Side-chain swaps in a nanobody against TusC

The target was sulfurtransferase complex subunit TusC: MSIAVIQTQNAKHNVAWHGQDMLLALASMDLNPQLILTGGGIELWLNNHDEIRNNRSLQKRYAMLELFDCPAPWINQRELDAVGYDADDFIAEVEILDDDAWQQRLADLTKVLTY

The starting nanobody, numbered sequentially along its chain, was: EVQLVESGGGLVQAGGSLRLFCAASGFTSSIDPTAWLRQAPGKRREWVADITSGGRANYADSVKDRFTISRDNAKNTVSLQMNSLKPEDTAIYFCARLDLDPDDDDDDRLSFFGYWGQGTQVTVSS

All structures and outcomes here were computed rather than measured, so read every effect on binding as a prediction.

The modeled complex suggested that S111→P, in the binder's CDR3, greatly loosened binding relative to the starting baseline. Serine had hydrogen-bonded to target K60, whereas the proline design had no reliable pose. Proline lacks both a hydroxyl and a backbone NH and restricts the chain, so lost bonding or a distorted loop could have been responsible.

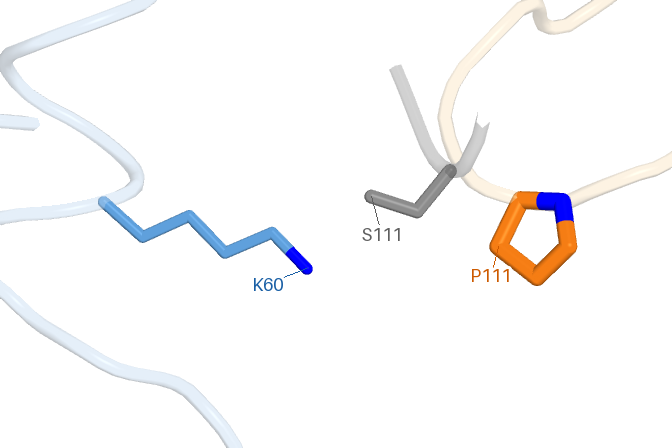
S111→P overlaid on the earlier pose near target K60, with the old side chain gray, the new one orange and target residues blue. Here and below, any dashes link polar atoms that lie close in one sampled model; the description keeps to bonds found in a majority of the models.

The G54→N variant, in CDR2, lost much of its predicted affinity. The glycine backbone had hydrogen-bonded to target D69, and with asparagine the binder could not be placed with confidence. The loop may have needed glycine's small size or conformational freedom to approach D69.

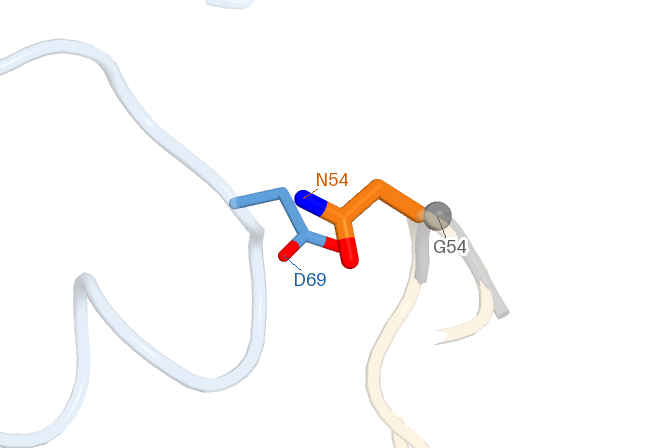
G54→N overlaid on the earlier pose beside target D69.

With S53→I, also in CDR2, the binder was predicted to outperform the baseline. Isoleucine kept serine's main-chain hydrogen bond to target L67 and its packing against F68, and also reached target D30. Elsewhere, binder D50 met target L67 and binder D104 formed a salt bridge with target K60, while binder D103 and D108 let go of that lysine. The larger nonpolar side chain probably filled the space beside F68 better. This design became the baseline.

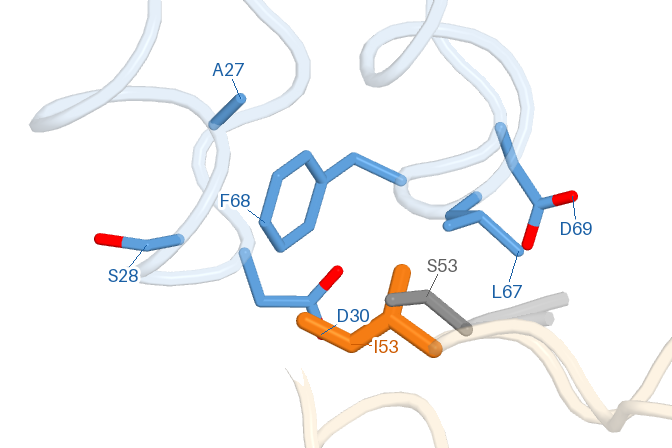
S53→I among target A27, S28, D30, L67, F68 and D69.

The modeling suggested that D104→F, in CDR3, enhanced recognition of TusC. The main-chain hydrogen bond to target N55 and the contact with S57 survived, while the salt bridge to target K60 gave way to packing. Lysine has a long hydrocarbon stem, and covering it with a ring may have been worth more than pairing with its charge. The swap was carried forward alongside I53.

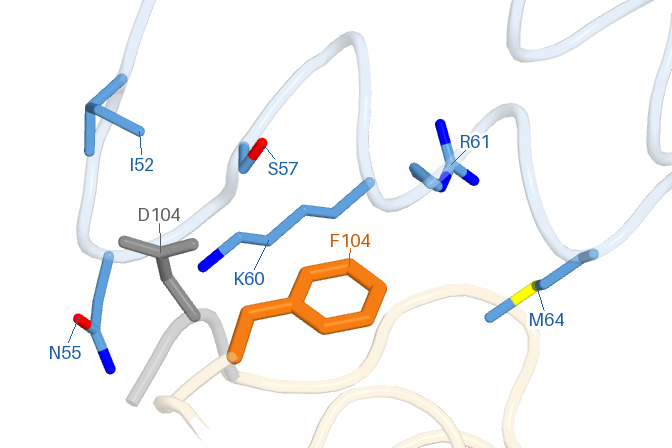
D104→F among target I52, N55, S57, K60, R61 and M64.

F113→I, compared with this new baseline, was predicted to reduce affinity sharply. The CDR3 phenylalanine had rested on target L67, and isoleucine yielded no trustworthy complex. Hydrophobicity alone was apparently insufficient, perhaps because a shorter, branched side chain could not reproduce the ring's reach and flat face.

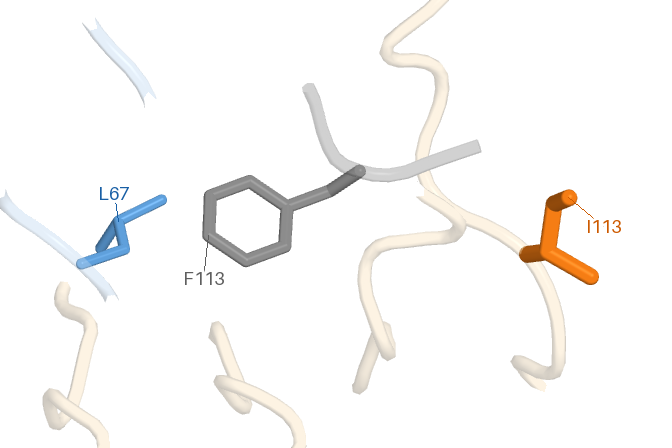
F113→I overlaid on the earlier pose beside target L67.

The computed effect of T52→R was much weaker target engagement. This CDR2 threonine had packed against target L67 and D69 and hydrogen-bonded to D69. Arginine might seem a natural partner for an aspartate, but no convincing pose emerged, possibly because it was too long for the space threonine occupied.

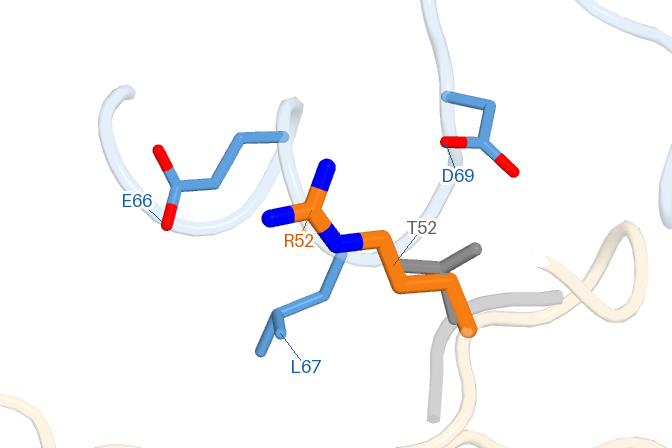
T52→R with target E66, L67 and D69.

In the modeled complex, G54→I bound far more loosely than the baseline. The backbone hydrogen bond to target D69 persisted, isoleucine added packing on that residue, and binder N58 gained a hydrogen bond to target E66. Those contacts did not explain the loss. Taken with the asparagine result, it pointed to a backbone shape that accepts a side chain only under strain.

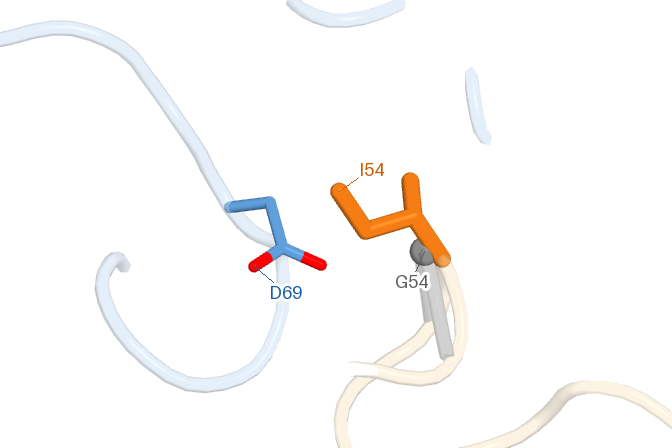
G54→I beside target D69.

The F113→D variant suffered a large loss of predicted affinity. With the ring that had lain against target L67 gone, the binder again had no dependable placement. Aspartate is short and costly to strip of water beside a leucine, and since isoleucine had also fared badly, the aromatic ring itself seemed to matter.

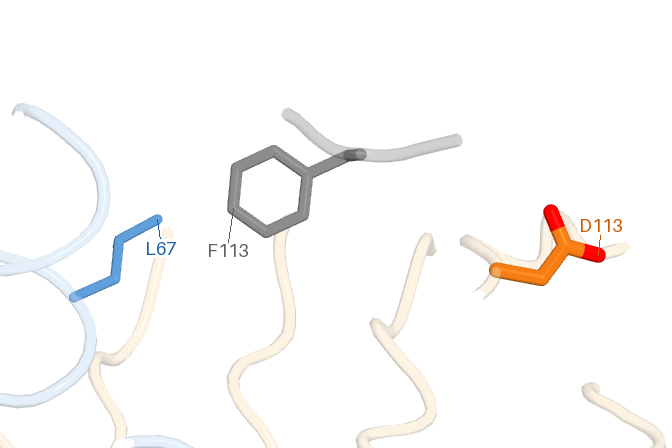
F113→D overlaid on the earlier pose beside target L67.

With L100→F, in CDR3, the binder was predicted to perform about like the baseline. Phenylalanine preserved the backbone hydrogen bond to target R61 and the packing on F68, and additionally touched target S28 and M64. There was evidently room for a ring, but the extra contact brought no clear benefit, and leucine stayed.

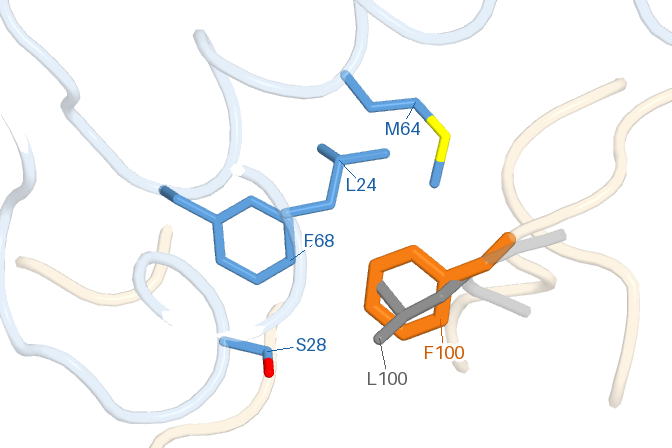
L100→F among target L24, S28, M64 and F68.

The calculations suggested that D50→M, in CDR2, severely hindered recognition. Aspartate had lain against target L67, which on chemistry alone should welcome methionine, yet the design gave no credible pose. That contact offered no explanation, although the aspartate may have helped organize the binder's own loops.

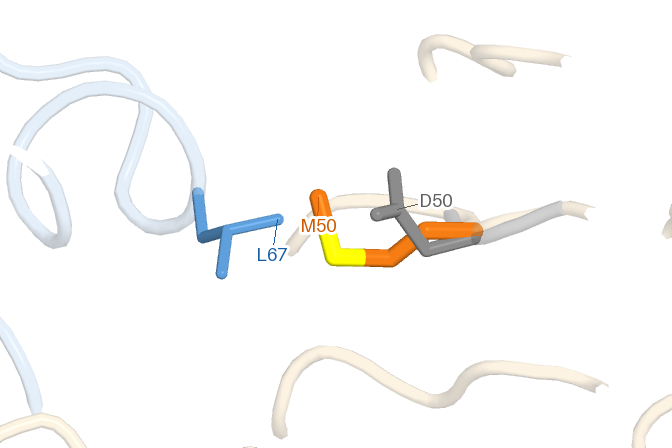
D50→M overlaid on the earlier pose near target L67.

D99→V, in CDR3, was predicted to reduce affinity relative to the baseline. Aspartate and valine alike only grazed target M64, and binder N58 picked up a hydrogen bond to target E66. Nothing in these contacts accounted for the decline, so an indirect effect on loop shape was plausible. The swap was dropped.

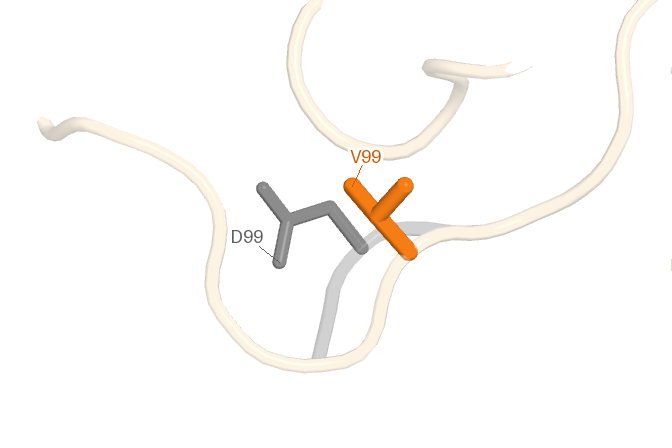
D99→V, with no target residue near enough to be drawn.

For T52→M, modeled engagement fell far below the baseline. Threonine's packing on target L67 and D69 and its hydrogen bond to D69 gave way to an uncertain pose. Methionine and arginine differ in charge, but both are long and lack a hydroxyl, which suggested that the site favored a compact hydrogen-bonding residue.

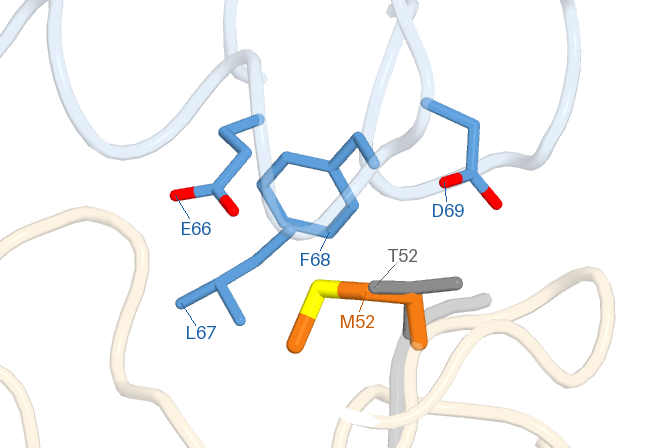
T52→M overlaid on the earlier pose with target E66, L67, F68 and D69.

The modeling indicated that I53→D loosened binding drastically. Isoleucine had packed against target D30, F68 and D69 while its backbone bonded to L67, and the aspartate design could not be positioned reliably. A carboxylate between those target aspartates would probably be repelled, and would offer F68 little nonpolar surface.

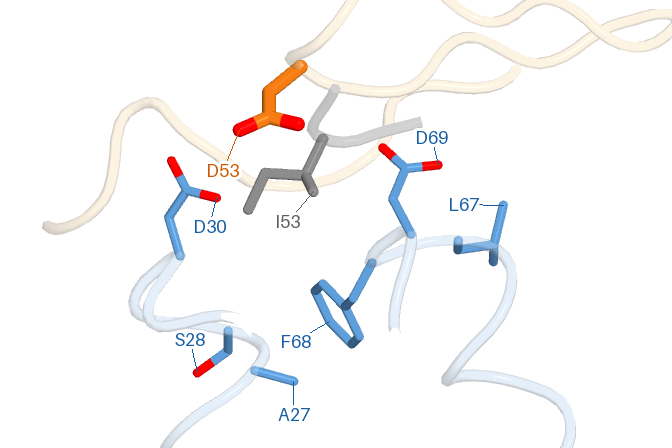
I53→D overlaid on the earlier pose among target A27, S28, D30, L67, F68 and D69.

The D101→W variant, in CDR3, gained predicted affinity. Aspartate had formed salt bridges with target R56 and R61 and packed on the former. Tryptophan instead lay against both arginines and target D21, to which it also hydrogen-bonded, while binder D103 came into contact with target N55. An indole can stack with arginine and donate a hydrogen bond to a carboxylate, which likely outweighed the lost charge pairing. W101 joined I53 and F104 in the baseline.

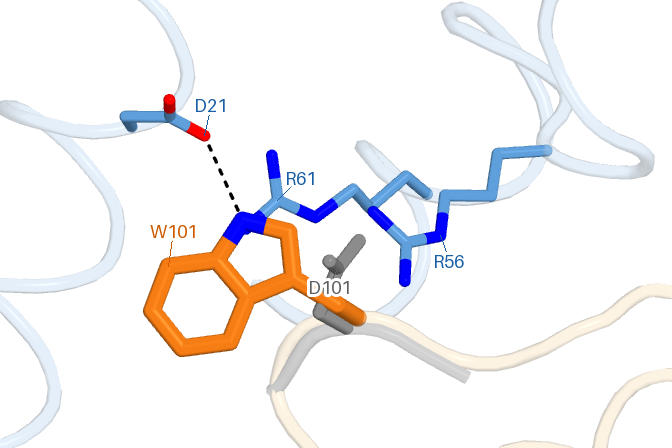
D101→W with target D21, R56 and R61.

With P33→V, in CDR1, the binder was predicted to underperform that baseline by a wide margin. Proline had touched target L67 and F68, but valine kept only F68, and the pose shifted. Binder I31 moved from target D30 to L24 and A25, binder S30 gained a backbone hydrogen bond to target S28, and binder T52 lost its packing on target L67 and its hydrogen bond to D69. Proline seemed to help hold CDR1 and CDR2 in register with the target.

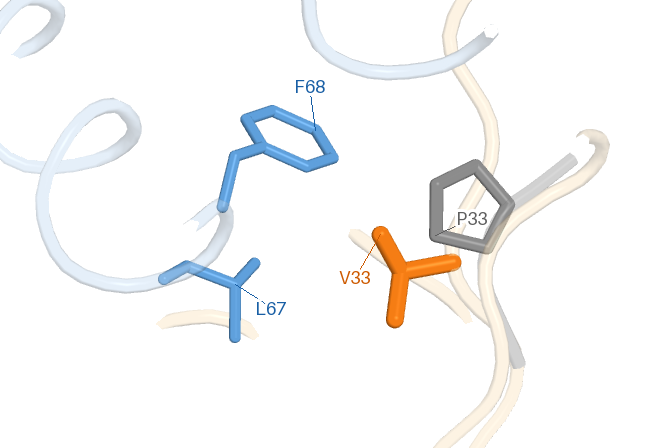
P33→V near target L67 and F68, with the old binder overlaid on the new pose.

The model suggested that I53→R hindered recognition of the target. Arginine retained the main-chain bond to target L67 and the packing on D30 and F68, and added a salt bridge to D30 and hydrogen bonds to the backbone of target A27 and S28. It no longer packed on target D69, however, and its polar gains may not have repaid the cost of desolvating and ordering a long, charged side chain. Isoleucine was retained.

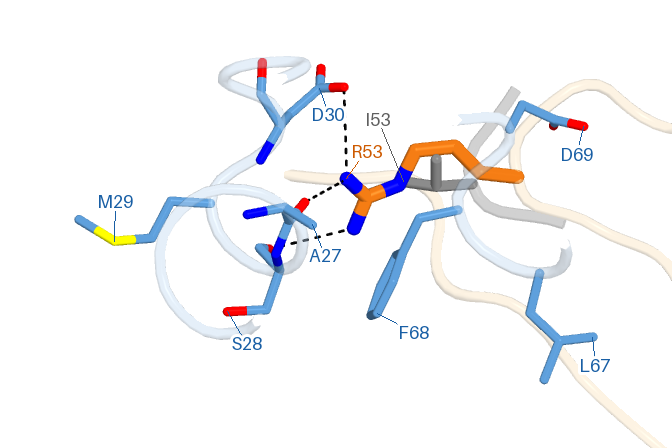
I53→R among target A27, S28, M29, D30, L67, F68 and D69.

The best design overall combined S53→I, D104→F and D101→W. It had a confidently modeled interface and was predicted to bind far better than the start.

Its sequence was: EVQLVESGGGLVQAGGSLRLFCAASGFTSSIDPTAWLRQAPGKRREWVADITIGGRANYADSVKDRFTISRDNAKNTVSLQMNSLKPEDTAIYFCARLDLWPDFDDDDRLSFFGYWGQGTQVTVSS

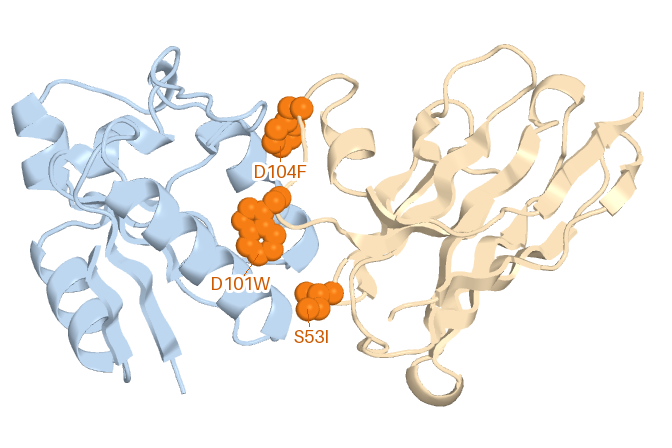
The whole final complex, with TusC pale blue, the binder pale orange and the side chains that differ from the start as orange spheres.

Taken together, the predictions favored a binder that covered the target's nonpolar M64, L67 and F68, here with P33, I53, L98, L100, P102, F112 and F113. Among the residues tried, they preferred proline at binder position 33, nonpolar isoleucine at 53 and an aromatic ring at 113, while 100 accepted leucine or phenylalanine. Beside target D69 they favored a compact, hydrogen-bonding threonine at 52 and glycine at 54. Binder R56 and R109 paired with target E66, though neither was varied. Against the target's basic R56, K60 and R61, aromatic side chains at binder 101 and 104 were preferred to aspartates. The predictions argued against long side chains at 52, charge at 53, proline at 111, and the nonpolar replacements tried for binder D50 and D99, however modest those aspartates' contacts looked.